The target is RelE from Actinomycetospora, the mRNA-degrading endonuclease of a RelBE toxin-antitoxin system: MYRVETVGEDIDAAIDALPRDFVPAFDDLRSSLQEAPWDIGRPYVASNPRGSRTATFGPEGRGLVLYVVQERERVVALWQVTVAPI

The starting binder is a 124-residue nanobody: DVQLVESGGGLVQPGGSLRLSCAASGRTSIIYVMGWFRQAPGKEREFIGAIDTIFGDTYYAVSEKGRFTISRDNSKNTLYLQMNSLRPEDTAVYYCAAEKVFTLTSDPSDYDYWGQGTLVTVSS

Structure prediction before any mutation:
Amino acid sequence: MYRVETVGEDIDAAIDALPRDFVPAFDDLRSSLQEAPWDIGRPYVASNPRGSRTATFGPEGRGLVLYVVQERERVVALWQVTVAPI
Amino acid sequence: DVQLVESGGGLVQPGGSLRLSCAASGRTSIIYVMGWFRQAPGKEREFIGAIDTIFGDTYYAVSEKGRFTISRDNSKNTLYLQMNSLRPEDTAVYYCAAEKVFTLTSDPSDYDYWGQGTLVTVSS
């Protein structure tokens, strides 16, 4: 199991500000990241598969997470969480 | 769907500067990465750089060495390419591209939408 952590207060605030219809999907994504963070999402930069990763969640895939898997620490660090505009 | 239209191409002297624009229209909310490519006569399409439309991070081809800058105006759904210190070797058709997948990539096959291109000629 991995711990899912945010990299700062602004990310905590972004999670707290998620629209109501994105919250269940974010909770599901967090659980998936705890279990198998390498099995979900995609590399953020295609040529750097060990670097940061992106995943989508929620209605129309508009929920977006940028994260890094710190394998030695067994931590998934959330660098950005947002909902793409309409 | 999504439409991309490049503009700003033309004839410029070596050492000059030029700014290209790419206007995106249609269902632009599904576009997470936009990029610039170019194709000189007889050569394969070459990646210049890309920007994500959400976090604003940029990714450049190693060969660009800081002469080219990508930026985006979210309020206008417009991608820009600022080109400085232009050389005859920069002569090419420049293409704007966009993709639905949230990955910064240099592979043209990963891009879903393409403009028709704008010609840049660098000649003394």
């Amino acid at each position: 199991m991995y711990r899912v952590e945010t990299v700062g207060e602004d990310i905590d605030a972004a999670i707290d500000a998620l629209p109501r219809d994105f919250v269940p999907a974010f909770d599901d994504l967090r659980s998936s990241l705890q279990e198998a963070p390498w099995d979900i999402g995609r590399p953020y930069v295609a040529s750097n598969p060990r670097g940061s990763r992106t995943a989508t969640f929620g209605p129309e895939g508009r929920g977006l997470v940028l994260y890094v898997v710190q394998e030695r620490e067994r931590v998934v660090a959330l660098w950005q969480v947002t909902v793409a505009p309409i | 769907d999504v439409q991309l239209v490049e503009s700003g191409g033309g004839l410029v002297q070596p050492g000059g500067s030029l700014r290209l624009s790419c206007a995106a229209s249609g269902r632009t909310s599904i576009i997470y990465v936009m990029g610039w490519f170019r194709q000189a006569p007889g050569k394969e399409r070459e990646f210049i750089g890309a920007i994500d439309t959400i976090f604003g991070d940029t990714y450049y081809a190693v060969s660009e060495k800081g002469r080219f800058t990508i930026s985006r105006d979210n309020s206008k759904n417009t991608l820009y390419l600022q080109m400085n210190s232009l050389r005859p070797e920069d002569t090419a058709v420049y293409y704007c591209a966009a993709e639905k997948v949230f990955t910064l990539t240099s592979d043209p096959s990963d891009y879903d939408y393409w403009g028709q291109g704008t010609l840049v000629t660098v000649s003394s």

The site combines target strand residues T54, L64, V65, L66, Q80 and T82 with loop residues R42 to S47, G61, R62 and A84 to I86. The nanobody's CDR2 and CDR3 loops meet around target Y44 and L64, while CDR1 reaches toward target A84 and I86. Numbering runs sequentially along each chain rather than by an antibody scheme. All structures and binding outcomes here are computed predictions, not experimental measurements.

## Mutant 1: I54R

Benchmarked against the starting design, I54R ranks lower for predicted binding. Binder I54, in CDR2, rests against target L64, and with arginine there the complex has no reliable modelled arrangement. A long, charged side chain is probably a poor partner for that leucine. The starting design remains the running best.

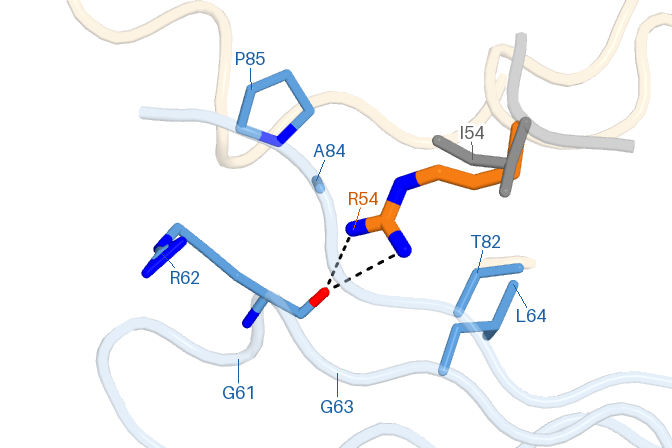
I54R near target L64, T82 and A84, with the old side chain in gray, the new one in orange and target residues in blue. In every panel, a dashed line is a polar contact in that particular model; the text goes by what most predictions agree on, which may be fewer bonds.

## Mutant 2: D52R

D52R versus the running best: a large predicted advantage to the running best. In CDR2, D52 lies against target Y44 and hydrogen-bonds to it. The mutant cannot be placed on the target with confidence. Arginine reverses the charge and adds considerable length, so it plausibly cannot reproduce the short aspartate's fit to the tyrosine.

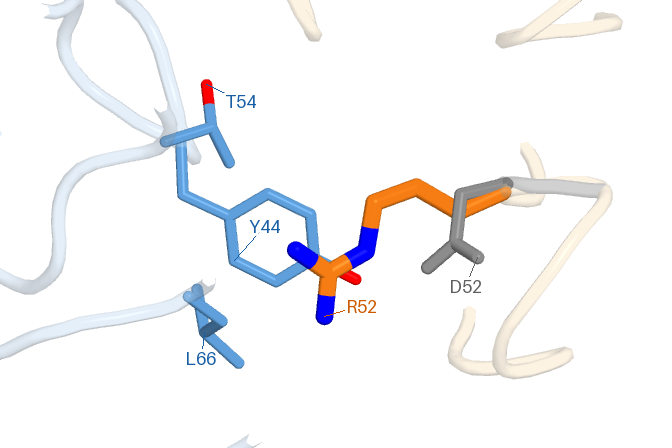
D52R laid onto the earlier design's pose, with target Y44, T54 and L66.

## Mutant 3: D57I

With D57I, the binder's predicted grip neither tightens nor loosens appreciably. D57 is another CDR2 aspartate that touches and hydrogen-bonds to target Y44. Isoleucine gives up the bond but keeps the contact, suggesting that this bond is dispensable or that nonpolar packing makes up for it. The running best retains D57.

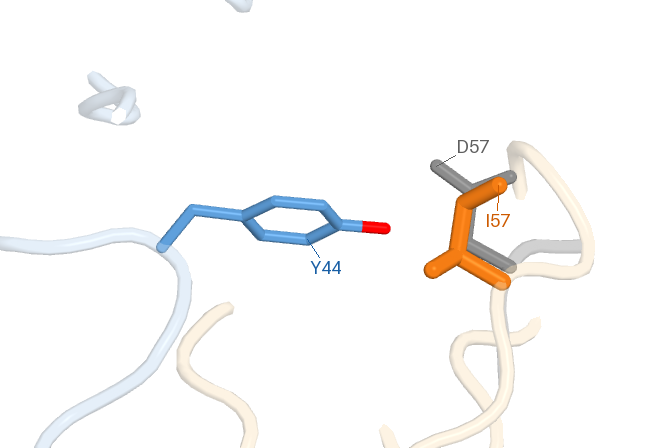
D57I beside target Y44.

## Mutant 4: F102L

The F102L mutant gains predicted affinity and becomes the running best. At this CDR3 position, leucine touches target Y44, T54 and L64 just as phenylalanine does, and the backbone hydrogen bond to T54 survives. Elsewhere, binder Y32 loses its hydrogen bond to the target G61 backbone. The smaller side chain may fit more comfortably, but the contacts alone do not explain the gain.

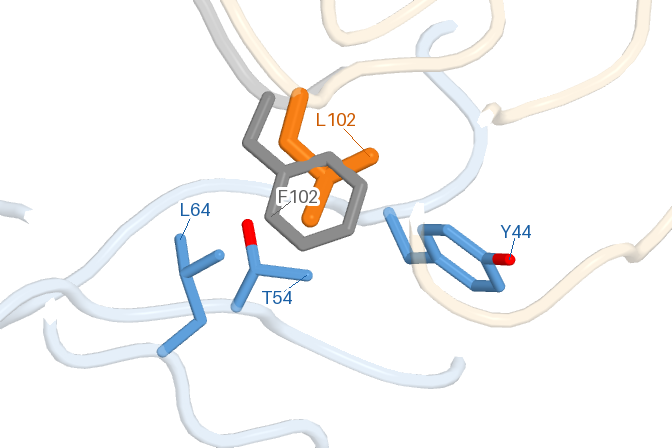
F102L among target Y44, T54 and L64.

## Mutant 5: F55V

The binder with F55V is expected to bind far less avidly than the running best. The F55 ring in CDR2 now spans target Y44, L64, L66, Q80 and T82, whereas valine only grazes Y44 and Q80. Binder Y32, D57 and Y59 also lose their packing against target A84, Y44 and V45, respectively. Valine seems too short to cover this broad, largely nonpolar patch.

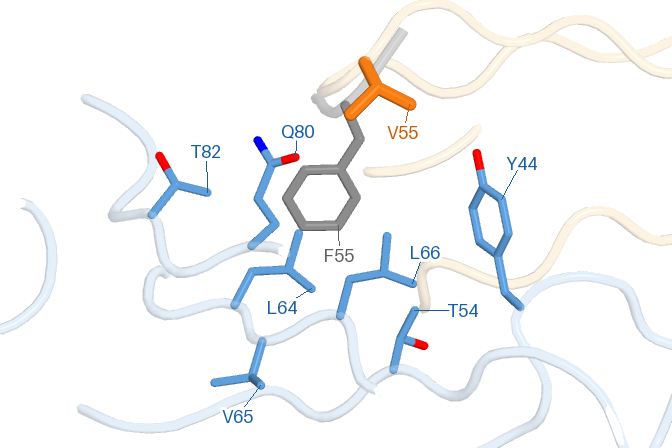
F55V with target Y44, L64, L66, Q80 and T82.

## Mutant 6: L102K

Set against the running best, L102K ranks far lower for predicted binding. Binder L102 nestles among target Y44, T54 and L64, and the lysine version yields no trustworthy pose. Since both phenylalanine and leucine are accommodated here, the likely problem is burying a charge among uncharged neighbors.

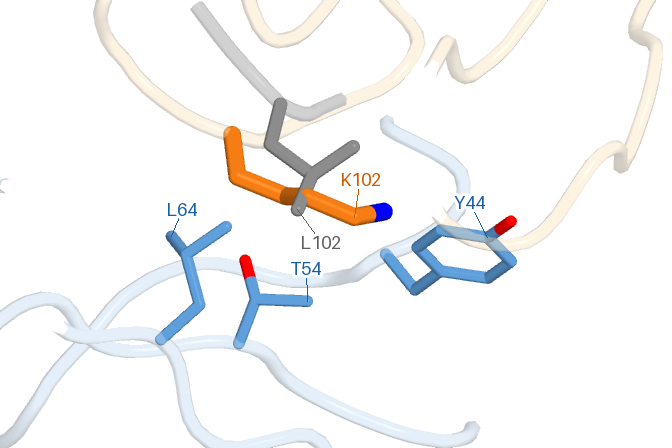
L102K with target Y44, T54 and L64.

## Mutant 7: L104K

L104K versus the running best: predicted binding strongly favors the running best. In CDR3, L104 makes backbone-to-backbone hydrogen bonds with target Y44 and A46, and leans on Y44 and V45. With lysine, the binding geometry is uncertain. Lysine offers the same backbone groups, so the loss probably comes from setting a charged side chain against a hydrophobic surface.

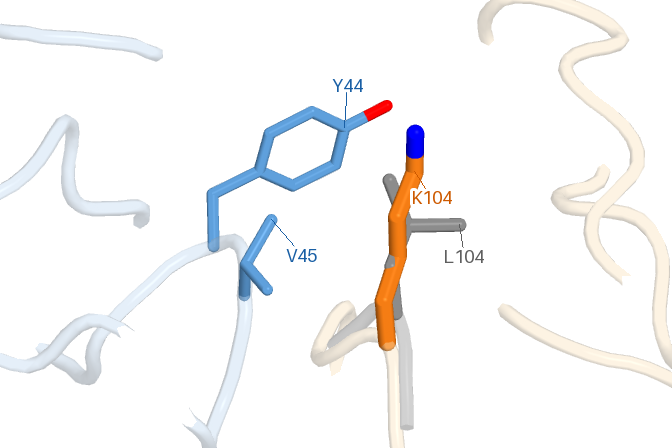
L104K next to target Y44 and V45.

## Mutant 8: T103G

The modelled grip loosens with T103G. Binder T103, in CDR3, hydrogen-bonds to the backbone of target P43 and contacts A46, while glycine merely brushes target R42, P43 and Y44. Binder E99 gains a salt bridge to target R42, but binder L102 loses its backbone bond to target T54. Removing the side chain may both cost contact and leave the loop too flexible.

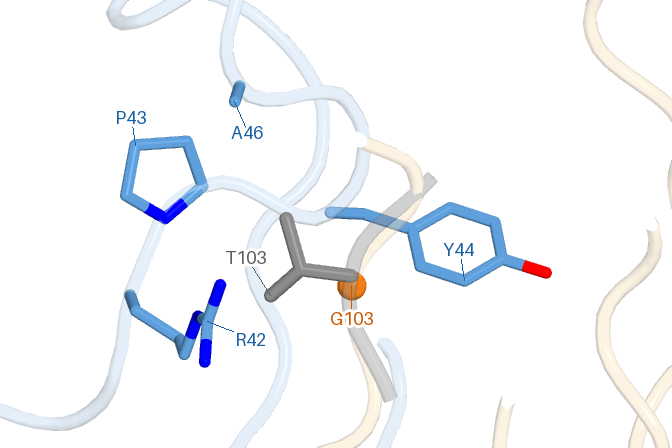
T103G with target R42, P43, Y44 and A46.

## Mutant 9: D52L

The D52L mutant suffers a large loss of predicted affinity. Leucine is much nearer to aspartate in size than arginine is, yet it too leaves the complex without a dependable pose. Its side chain cannot hydrogen-bond to target Y44, which suggests that binder position 52 needs suitable polar chemistry as well as a compact shape.

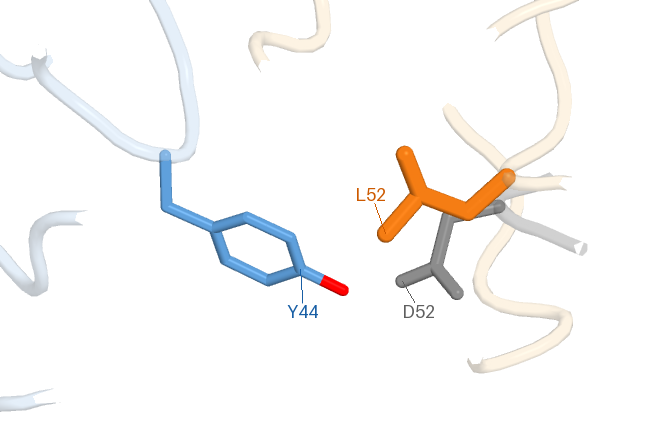
D52L beside target Y44.

## Mutant 10: F55L

With F55L, the binder is predicted to bind less avidly than the running best. Leucine still reaches target Y44, L66 and Q80 but lets go of L64 and T82. Binder Y32 regains its bond to the target G61 backbone and binder I54 picks up target A84, without making up the difference. The loss is milder than with valine, consistent with coverage of this patch mattering.

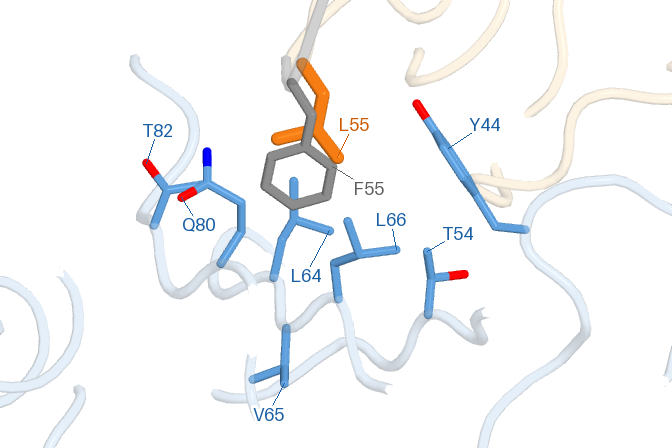
F55L among target Y44, L64, L66, Q80 and T82.

## Mutant 11: T105L

Compared with the running best, T105L ranks far lower in computed binding. T105, in CDR3, makes only glancing contact with target A46, yet the leucine mutant has no convincing placement on the target. So slight a contact does not account for the result. The threonine may support the loop's shape, or there may be no room for leucine.

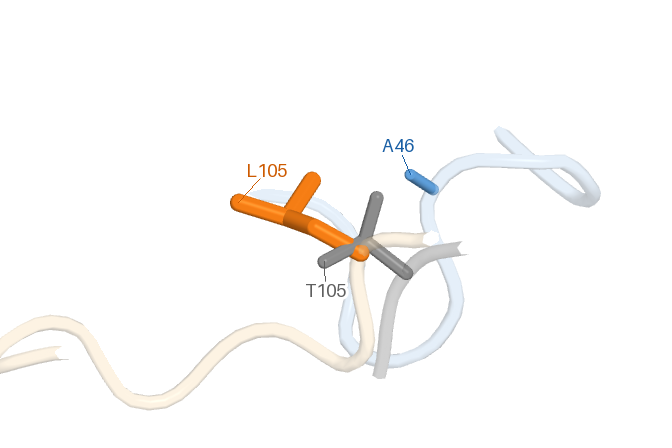
T105L near target A46.

## Mutant 12: D52N

D52N versus the running best: the predicted advantage goes to the running best. Asparagine stays against target Y44 but no longer hydrogen-bonds to it. Binder L102 also loses its packing with target Y44 and its backbone bond to target T54. This near match in shape does less harm than arginine or leucine, but still falls short, pointing to a specific role for the carboxylate.

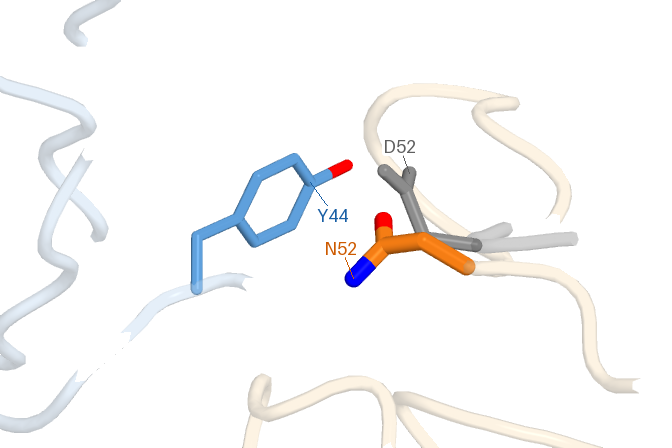
D52N next to target Y44.

## Mutant 13: L104F

The predicted grip tightens with L104F, which joins F102L in the running best. Phenylalanine preserves the backbone hydrogen bonds to target Y44 and A46 and lies against Y44 and V45, as leucine does. With the partners unchanged, the contacts offer no direct explanation. A broader aromatic face may simply cover the same hydrophobic surface more fully.

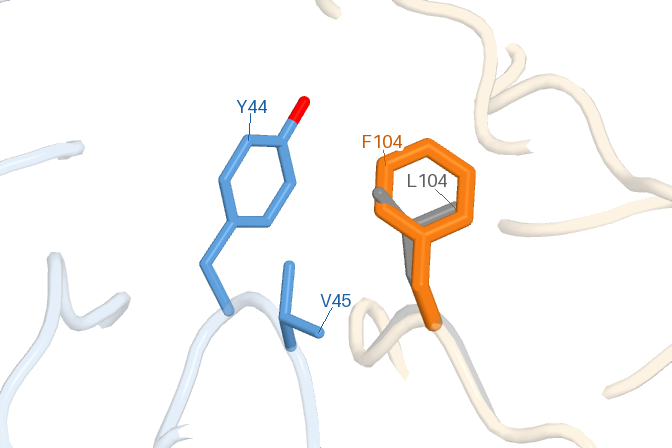
L104F with target Y44 and V45.

## Mutant 14: Y32F

The Y32F mutant loses predicted affinity. In the running best, this CDR1 tyrosine sits against target A84. Without its hydroxyl, the ring contacts target L64 instead, and binder F55 loses touch with target T82. The earlier bond to target G61 is already absent from the running best, so the hydroxyl may matter through the way it positions the ring.

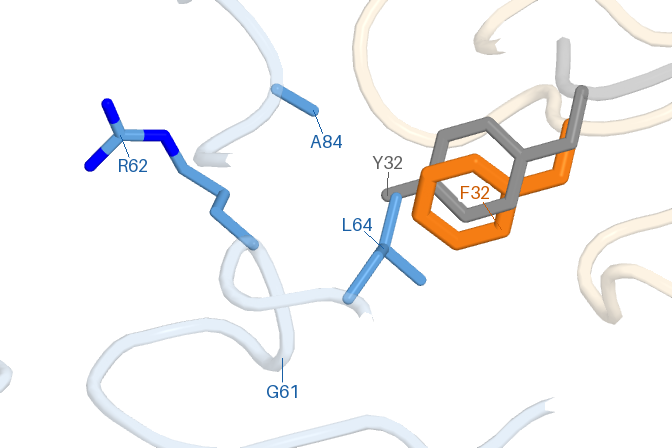
Y32F with target G61, R62, L64 and A84.

## Mutant 15: T103E

The binder with T103E is expected to bind about as avidly as the running best. Glutamate gives up the hydrogen bond to the target P43 backbone, keeps contact with A46, and lies along R42 to form a salt bridge. This looks like an even trade, and unlike glycine it preserves packing against the target loop. The substitution is not carried forward.

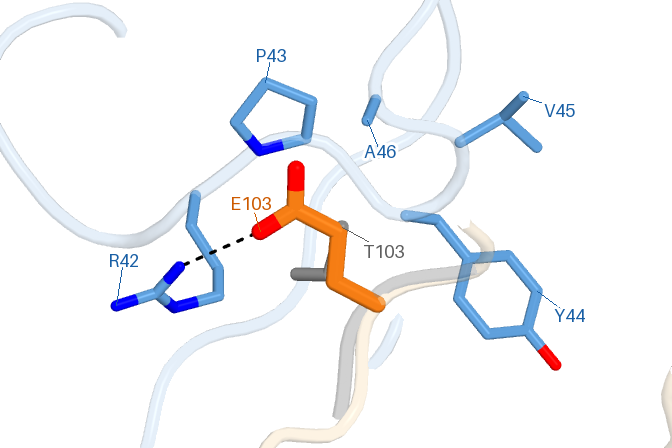
T103E alongside target residues R42 to A46.

## Mutant 16: V101D

Benchmarked against the running best, V101D ranks lower for predicted binding. V101, in CDR3, rests on target R42, and aspartate keeps that contact while adding a salt bridge. The contacts alone would suggest a gain. One possibility is that the new charge pair does not repay the cost of stripping water from the aspartate.

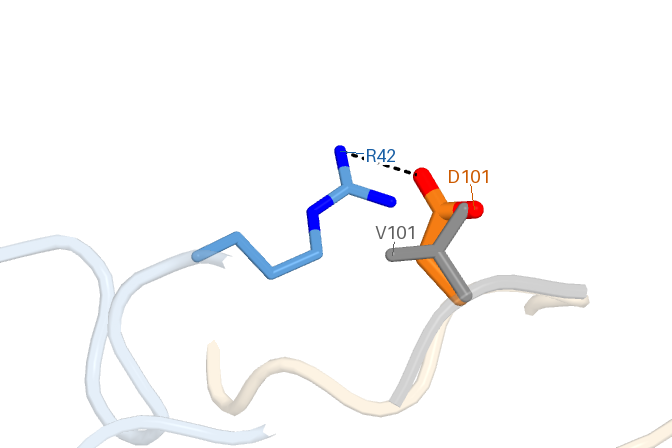
V101D beside target R42.

## Mutant 17: D57L

D57L versus the running best: roughly a tie in predicted binding, so D57 stays. Like isoleucine before it, leucine keeps contact with target Y44 and drops the hydrogen bond. Binder D52 and D57 bond to the same tyrosine, yet only D52 appears to need its carboxylate, a difference that the starting structure alone would not reveal.

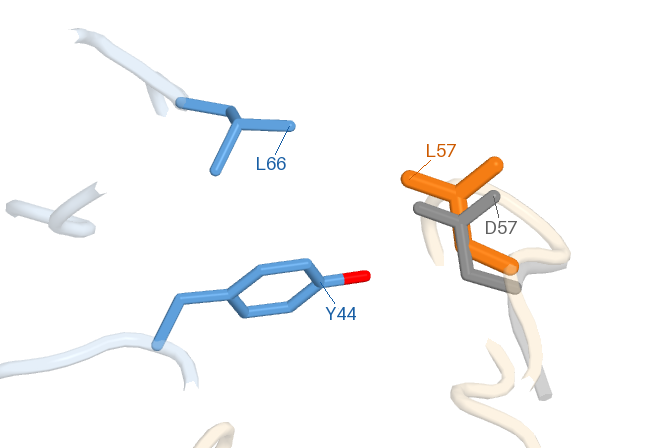
D57L with target Y44 and L66.

## Mutant 18: F55W

The modelled grip tightens with F55W, and the substitution is carried forward. Tryptophan keeps the contacts with target Y44, L64, L66, Q80 and T82, extends to T54 and V65, and hydrogen-bonds to T82. Binder I54 also gains contact with target T82. The indole offers a wide nonpolar face and an NH donor, which likely suits a hydrophobic patch with polar residues in it.

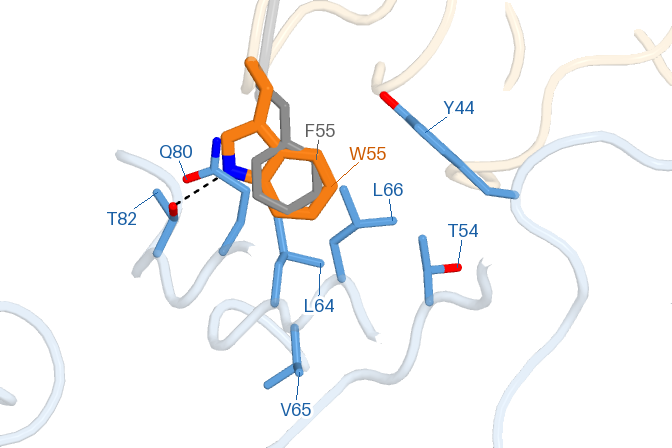
F55W among target Y44, T54, L64, V65, L66, Q80 and T82.

## What this target wants

The best design overall is F55W+F102L+L104F, which ranks far above the start for predicted binding and has a confidently modelled interface.

Its sequence is: DVQLVESGGGLVQPGGSLRLSCAASGRTSIIYVMGWFRQAPGKEREFIGAIDTIWGDTYYAVSEKGRFTISRDNSKNTLYLQMNSLRPEDTAVYYCAAEKVLTFTSDPSDYDYWGQGTLVTVSS

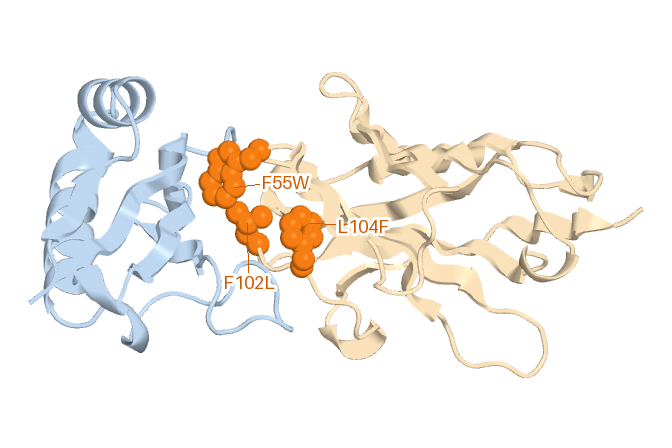
The final complex, with the target in pale blue, the binder in pale orange and the side chains of F55W+F102L+L104F as orange spheres.

The predictions favor hydrophobic coverage of target Y44, V45 and the strand surface around L64. Binder position 55 does best with a large aromatic, in the order tryptophan, phenylalanine, leucine, valine. Position 104 prefers phenylalanine to leucine, while position 102 prefers the reverse, so size has to be matched to each spot. Backbone hydrogen bonds from binder 102 and 104 to target T54, Y44 and A46 accompany that packing.

Around this core, the predictions favor keeping binder D52 as a hydrogen-bond partner for target Y44, along with binder Y32, I54, V101 and T105. There is more freedom at binder position 57, which accepts isoleucine or leucine, and at 103, which accepts glutamate.

In the binder, they argue against positive charges at 52, 54, 102 and 104, smaller side chains at 55, glycine at 103 and leucine at 105. They also give little reason to chase a salt bridge with target R42, since none of the mutants that form one improves predicted binding.